Designing a minibinder against a Gallaecimonas sugar fermentation stimulation protein homolog

The target is a sugar fermentation stimulation protein homolog from Gallaecimonas, possibly a single domain of it.

Target sequence: MKFQPPLERATLIRRYKRFLADIDSPRGELTIHCANTGAMTGCGDSGDSIWYRYDPSPKKKLVGSWELTEKDGHLICINTARANSLVKEALAEGSIEELAWADKVLPEQADGHGSRVDFVLEGQGRRLWLEVKSVTLHLGDGLGAFPDAKSQRALKHLDALVAKVQAGEEAALLFTVLHTGIDKVQAASHIDPAYAQRLTEVVQAGVKVLARKARIDKDTMVLDRPVKVVI

Starting binder sequence: MDEDEFEELEELFYEFVEKIEKLLIDKLGFTEEDIDELYDSDEAFDHLEDIVKEYASKFDDDQQDLFDDFFDFLDRIQ

Modelled complex:
Amino acid sequence: MKFQPPLERATLIRRYKRFLADIDSPRGELTIHCANTGAMTGCGDSGDSIWYRYDPSPKKKLVGSWELTEKDGHLICINTARANSLVKEALAEGSIEELAWADKVLPEQADGHGSRVDFVLEGQGRRLWLEVKSVTLHLGDGLGAFPDAKSQRALKHLDALVAKVQAGEEAALLFTVLHTGIDKVQAASHIDPAYAQRLTEVVQAGVKVLARKARIDKDTMVLDRPVKVVI
Amino acid sequence: MDEDEFEELEELFYEFVEKIEKLLIDKLGFTEEDIDELYDSDEAFDHLEDIVKEYASKFDDDQQDLFDDFFDFLDRIQ
Repeated sequence: MKFQPPLERATLIRRYKRFLADIDSPRGELTIHCANTGAMTGCGDSGDSIWYRYDPSPKKKLVGSWELTEKDGHLICINTARANSLVKEALAEGSIEELAWADKVLPEQADGHGSRVDFVLEGQGRRLWLEVKSVTLHLGDGLGAFPDAKSQRALKHLDALVAKVQAGEEAALLFTVLHTGIDKVQAASHIDPAYAQRLTEVVQAGVKVLARKARIDKDTMVLDRPVKVVI
Repeated sequence: MDEDEFEELEELFYEFVEKIEKLLIDKLGFTEEDIDELYDSDEAFDHLEDIVKEYASKFDDDQQDLFDDFFDFLDRIQ
């Protein structure tokens, strides 16, 4: 994908109410949208250099959206809404080897039990339920982790996937690594030990776990190479 | 929610958050301090979902649809 309009550089003043950010920009002080629900550890600190999209409209109260943090020589896409768009693009190109058998991609599918799953993949007589999670938490030395905060919703998503496997269907979890400094991924057991334990259990039950690293610069983002998941 | 609905909610997200906060204030008696304390937690949206379930009888069908759309949006970005 290409960032449109082109991103502008600013300094983060503060993030507040989860979804708001005050920034110091060449246009002056602005309030922009932050499309992230997590703690944003290491990528949302006051004084951070950021890249944002300036796109004012008479319909909108906010003049733009925060896309990237630049920190320690790394770019981090904090807009986790981009993850599903990157995965959809990669699935359409067949660039996720383990999923390249799919010729039909159905986004935002109800699981029949009051949940939804990010994608259903169909092809070659197969059907697979796919959940997507973004990884931005860097623990050092290229090690990334998920989640960056406790989340009952993330646990419910794992339960939905294992329920599909128990019903005789295929299911997968795909970590999208949105941090240029991360080269392998684990569960953040120090933050959410319940998630870490549940991830181990769902893998043992037959849920596939994959990770793909995004290639990110100020102009473009694309889901690129596989990275190891440490279970 | 479909892709067009998601794009619309993303563009008008701040207006959406204001509607959610107004319901918490008007129907559940939240103060601005209660809203700020809710957002201070990294588990804010898990707590909000629990509150909406606990007090479901306080909301009409359109208000329930608003919360459902909000949680669907949050699922999309988690």

Every structure and every effect on binding described here is computed rather than measured.

1. Asp72Asn is predicted to be helpful and gives the new working design. In the binder's fourth helix, Asp72 only grazes the target's Arg116, while the uncharged Asn72 grazes Gly114 and Arg153. Such light contacts hardly explain the gain. Farther away, the backbone of binder Met1 picks up a hydrogen bond to target Ser85.

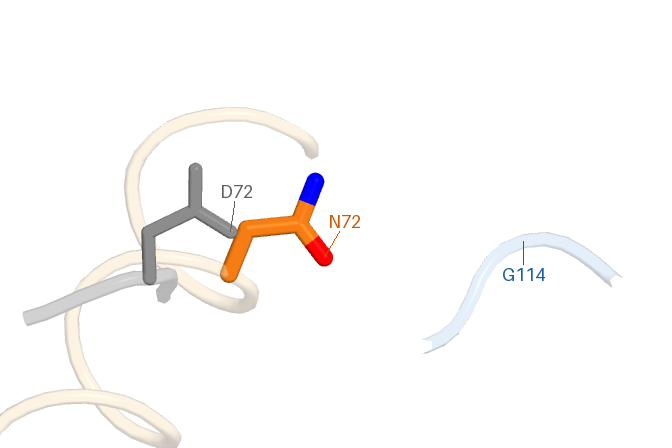
Asp72Asn beside target Gly114, with the old side chain in gray, the new one in orange and the target in blue. Only one of the repeated predictions is pictured each time, with dashes for its possible hydrogen bonds; the text follows the consensus of the predictions, so the two can differ.

2. Val17Ser, Glu18Arg, Glu21Phe and Asp46Glu together bring a large predicted loss. No reliable pose emerges, so only the old contacts offer clues. Binder Val17 lies against target Phe19, Glu21 pairs with target Lys17, and Asp46 hydrogen bonds to the backbone of target Gln152. The substitutions alter all of these and put a positive charge where Glu18 has been pairing with target Lys61.

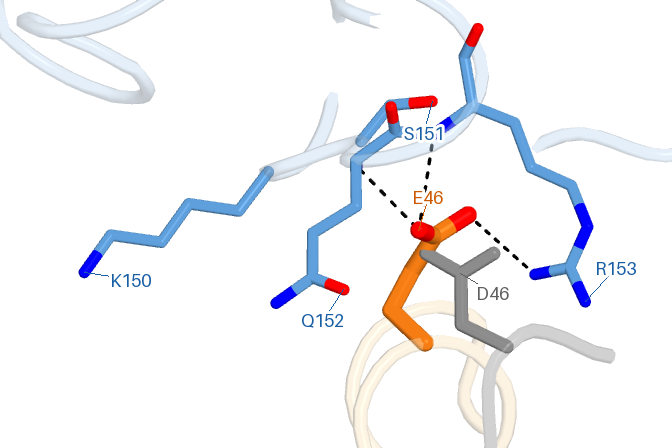
Asp46Glu with target Lys150, Ser151, Gln152 and Arg153.

3. Glu11Asp, Phe45Glu, Glu49Gln and Asp75Glu are expected to hurt badly, again leaving no trustworthy pose. In the working design, Phe45 rests on target Thr37, and both Glu49 and Asp75 form salt bridges with target Arg153. Putting a charge at a packing position or neutralizing a partner of that arginine could be costly, but the effects cannot be separated.

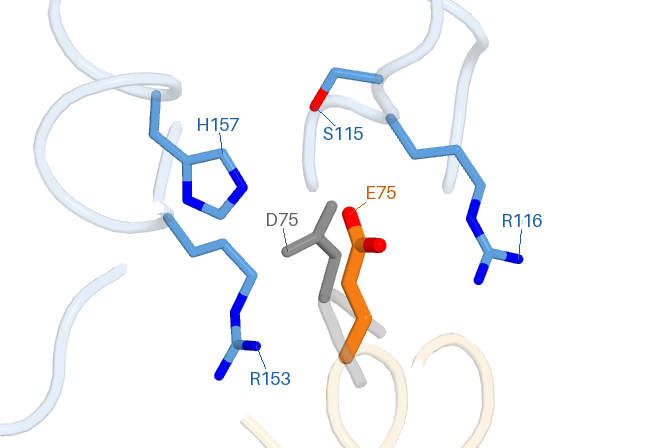
Asp75Glu with target Ser115, Arg116, Arg153 and His157.

4. Tyr39Leu underperforms in silico. From the second helix, the tyrosine packs against target Lys17 and Phe19. Leucine keeps the Lys17 contact and the backbone hydrogen bond to target Arg18, but misses Phe19, and binder Tyr14 loses its hold on Phe19 too. The broad aromatic ring probably helps seat this patch.

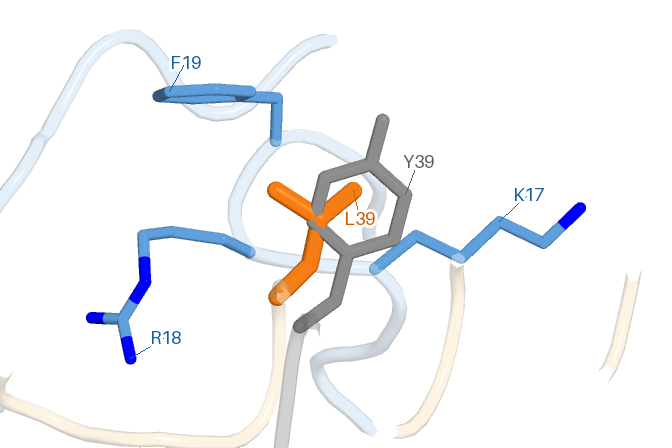
Tyr39Leu with target Lys17, Arg18 and Phe19.

5. The combination of Glu21Asn, Phe45Met, Glu49Asp and Phe71Met is predicted to be very harmful. Neutral Asn21 gives up the salt bridge to target Lys17, and the shorter Asp49 only brushes target Arg153. Met45 moves from target Thr37 to Arg18, while Met71 leans on Arg153 without the former backbone hydrogen bond. The lost charge pairs are plausible contributors.

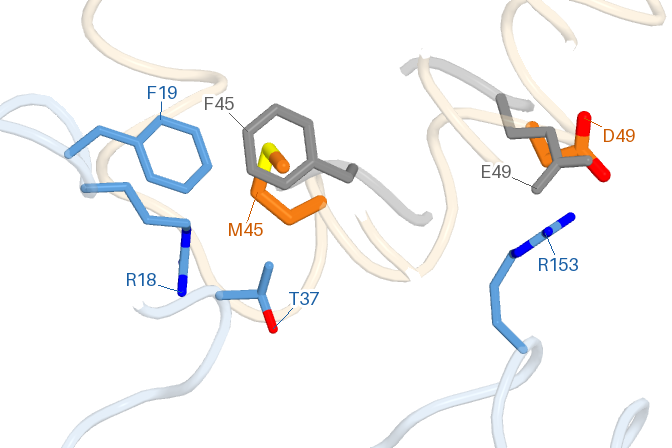
Phe45Met and Glu49Asp with target Arg18, Phe19, Thr37 and Arg153.

6. With Asp40Asn alone, the predicted loss is large. Asp40, in the second helix, has only a glancing contact with target Arg18, and asparagine makes no lasting contact. The binder shifts, and its Met1 and Glu3 lose their links to target Ser85, Gln4 and Arg53. The small local change does not explain so broad a response.

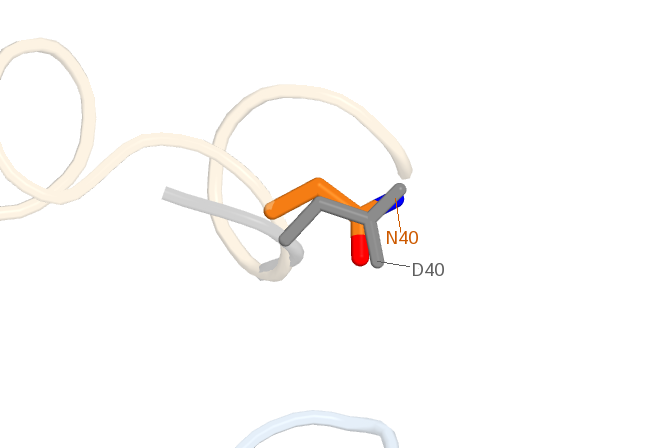
Asp40Asn, with no target residue near enough to draw.

7. Tyr14Met, Val17Ile, Glu49Lys and Phe71Leu underperform by a wide margin in silico. Tyr14, in the first helix, nestles among target Phe19, Leu20, His33, Lys61 and Leu62, hydrogen bonding to His33 and the Phe19 backbone. Methionine, with no ring or hydroxyl, retains only the packing on Phe19 and Leu62. Lys49 trades the Arg153 salt bridge for a likely repulsion from target Lys156. Ile17 still meets Phe19, while Leu71 falls out of contact.

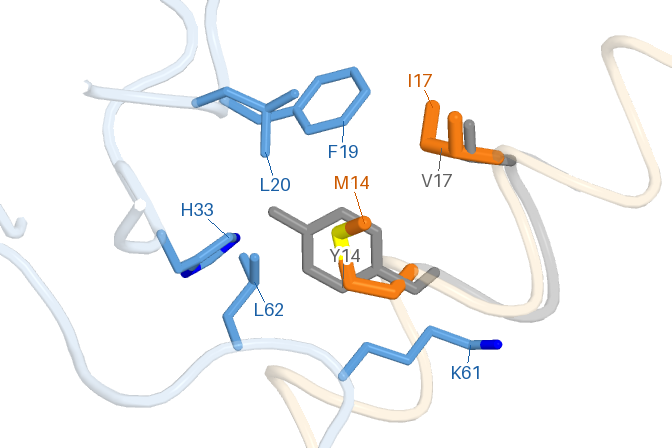
Tyr14Met and Val17Ile with target Phe19, Leu20, His33, Lys61 and Leu62.

8. Glu7Asp, Tyr39Leu, Asp42Pro and Asp46Gln are expected to hurt considerably. Asp7 preserves the salt bridges to target Arg53 and Lys60, but Pro42 cannot pair with target Arg18, and Gln46 lacks the hydrogen bond to the Gln152 backbone. Leu39 again misses Phe19. The lost polar contacts may add to the cost seen for that leucine alone.

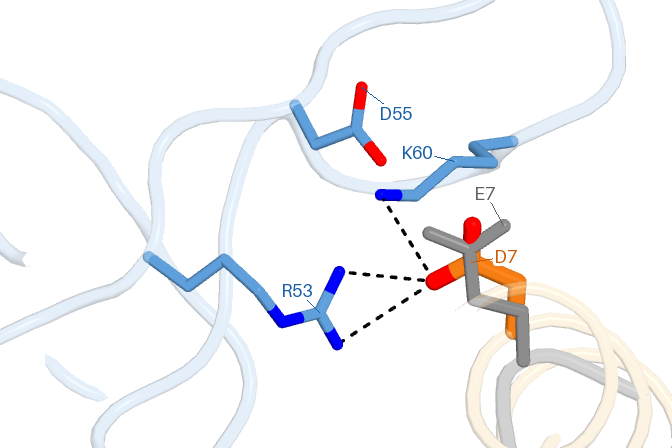
Glu7Asp with target Arg53, Asp55 and Lys60.

9. Phe6Ile, Glu11Ile, Asp40Asn and Gln78Asn outperform the working design in silico, and all are carried forward. Ile11 packs against target Lys59 and Lys60, which the glutamate only skims, perhaps because it suits the hydrocarbon stems of the lysines. Ile6 keeps the packing on target Ala81 and Arg82, and Asn78 keeps the hydrogen bond to Thr37. No single substitution can take the credit. Asn40, unfavorable alone in step 6, is at least tolerated in this company.

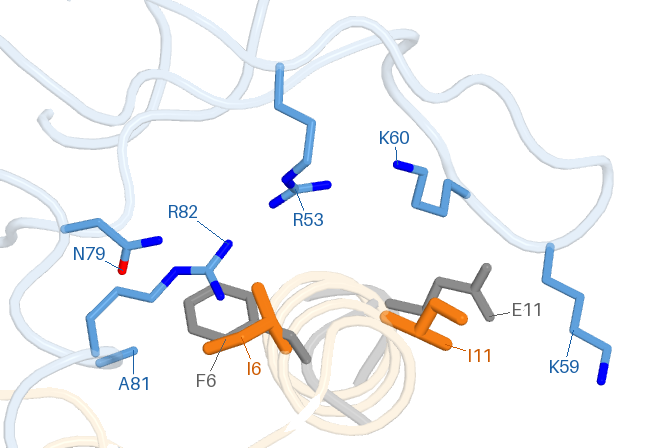
Phe6Ile and Glu11Ile with target Arg53, Lys59, Lys60, Asn79, Ala81 and Arg82.

10. Glu7Arg, Glu10Ser, Phe13Tyr and Tyr14Asn amount to a steep predicted loss. Arg7 gains a salt bridge to target Asp55 but sits near the like charge of Lys60. Ser10 drops the hydrogen bond to target Ser65, while Tyr13 keeps its packing on Phe19 and His33. Asn14 touches only target Lys61, making the vacated tyrosine site a likely contributor, as in step 7.

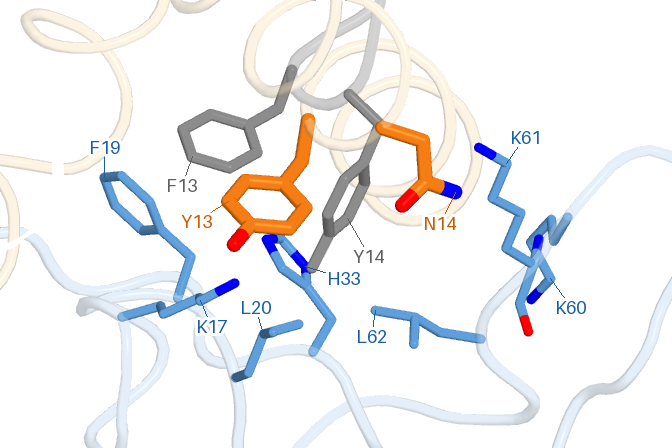
Tyr14Asn and Phe13Tyr with target Lys17, Phe19, Leu20, His33, Lys60, Lys61 and Leu62.

11. Phe71Tyr is predicted to be strongly harmful. Either ring, in the fourth helix, makes only faint contact with target Arg153, so the local picture offers no explanation. The added hydroxyl might disturb the binder's own packing. At the other end of the chain, binder Glu3 detaches from target Gln4.

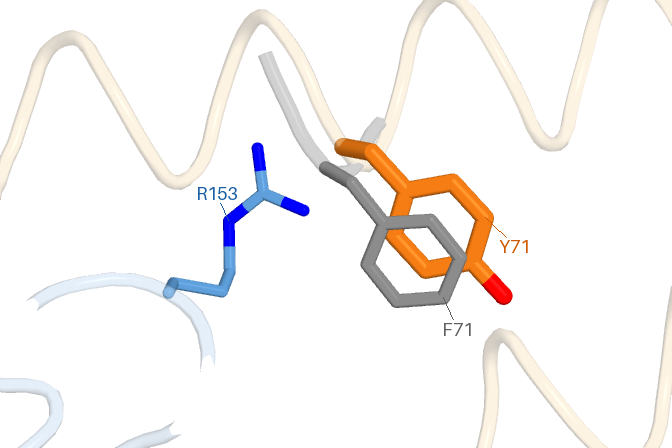
Phe71Tyr beside target Arg153.

12. Met1Trp, Leu9Asn, Glu21Val and Arg76Glu fall far behind the working design in silico. Trp1 moves its packing from target Ser85 to Ala81, and Asn9 loses a faint touch on Ala81. Val21 cannot pair with target Lys17, and Glu76 turns a salt bridge with target Glu108 into a meeting of like charges. Poorer charge matching probably accounts for some of the loss.

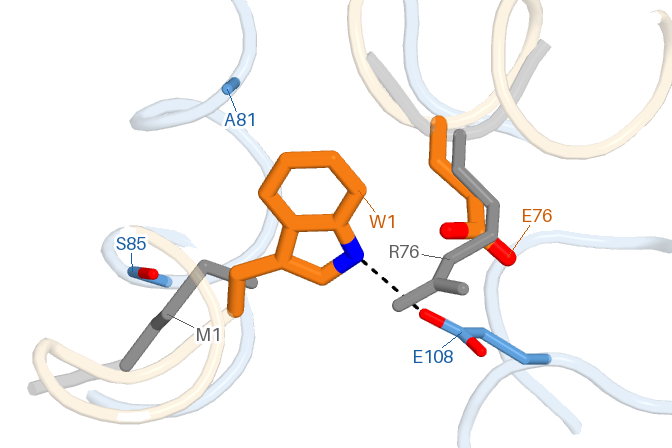
Met1Trp and Arg76Glu with target Ala81, Ser85 and Glu108.

13. Lys27Arg is expected to hurt. Neither side chain, in the first helix, stays in touch with the target, and the charge is unchanged. A backbone hydrogen bond between binder Ile77 and target Ala81 disappears, though the contacts do not show why.

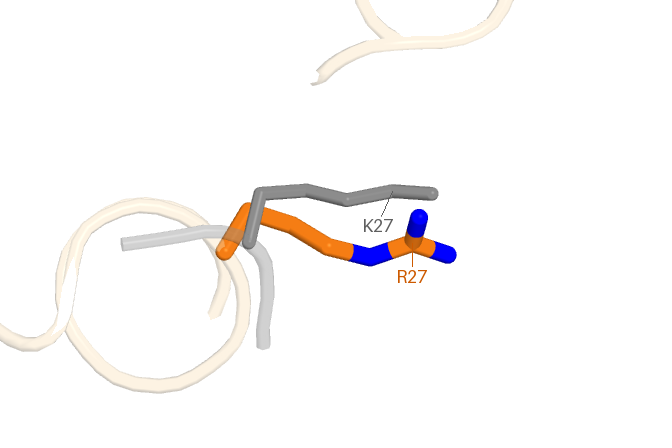
Lys27Arg, with no target residue close enough to show.

14. For Tyr39Pro, Asn40Ser, Phe71Met and Arg76His, the predicted loss is severe, and no dependable pose is found. Proline removes the ring that lies on target Lys17 and Phe19, and may distort the second helix. Histidine, shorter and mostly neutral, is a poor stand-in for the arginine paired with target Glu108.

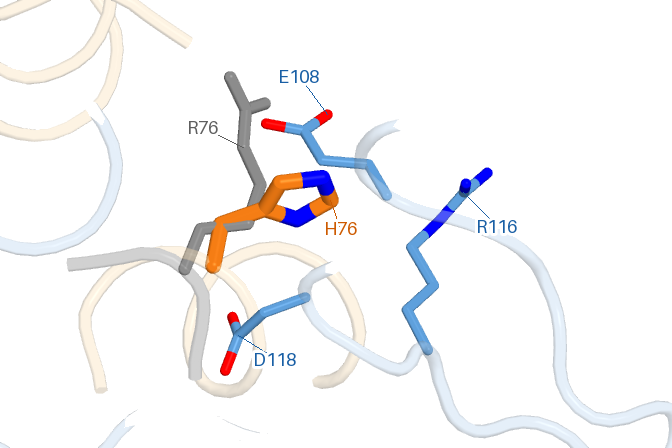
Arg76His, laid onto the working design's pose, with target Glu108, Arg116 and Asp118.

15. Phe13Val, Ala44Leu, Leu74Ile and Asn78Ser are predicted to be very harmful. Yet Val13 still meets target Phe19 and His33, Leu44 packs on Arg18, Ile74 reaches Phe19 and Thr37, and Ser78 keeps the Thr37 hydrogen bond. These contacts do not explain the result. The smaller valine may fill its site poorly, and binder Met1 and Glu3 lose packing on target Ser85 and Gln4.

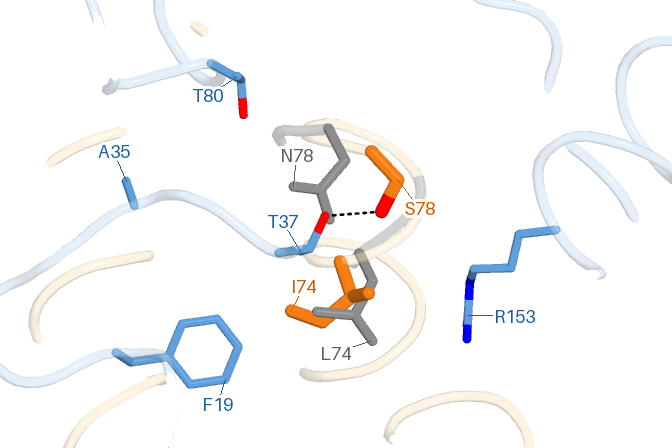
Asn78Ser and Leu74Ile with target Phe19, Ala35, Thr37, Thr80 and Arg153.

The best design overall comes from step 9 and carries Phe6Ile, Glu11Ile, Asp40Asn, Asp72Asn and Gln78Asn. It far outperforms the starting binder in silico, with a confidently modelled interface.

Final binder sequence: MDEDEIEELEILFYEFVEKIEKLLIDKLGFTEEDIDELYNSDEAFDHLEDIVKEYASKFDDDQQDLFDDFFNFLDRIN

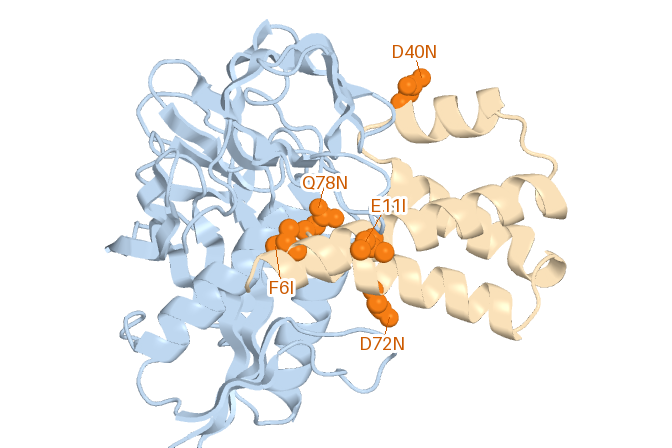
The final complex, with the target in pale blue, the binder in pale orange and the side chains that differ from the start as orange spheres.

Against this target, the predictions favor aromatic packing around its Phe19 and His33. Binder Tyr14 supplies both a ring and hydrogen bonds, supported by Phe13, Val17 and Tyr39. Nearby, isoleucines at binder positions 6 and 11 fit against target Ala81 and the Lys59–Lys60 stretch, while Phe45 rests on Thr37.

Around that core, the favored designs match charges. Binder Glu21 faces target Lys17, Asp42 faces Arg18, Glu49 and Asp75 share Arg153, and Arg76 meets Glu108. Small polar side chains add hydrogen bonds, with binder Asp46 and Asn72 reaching the backbones of target Gln152 and Gly114, and Asn78 reaching Thr37. Most of these positions change only in groups, so their individual weights are uncertain.

The predictions disfavor replacing the tyrosines at binder positions 14 and 39, and removing or reversing the paired charges. They also favor keeping Phe71 and Lys27, where even conservative substitutions are expected to hurt despite little or no contact with the target.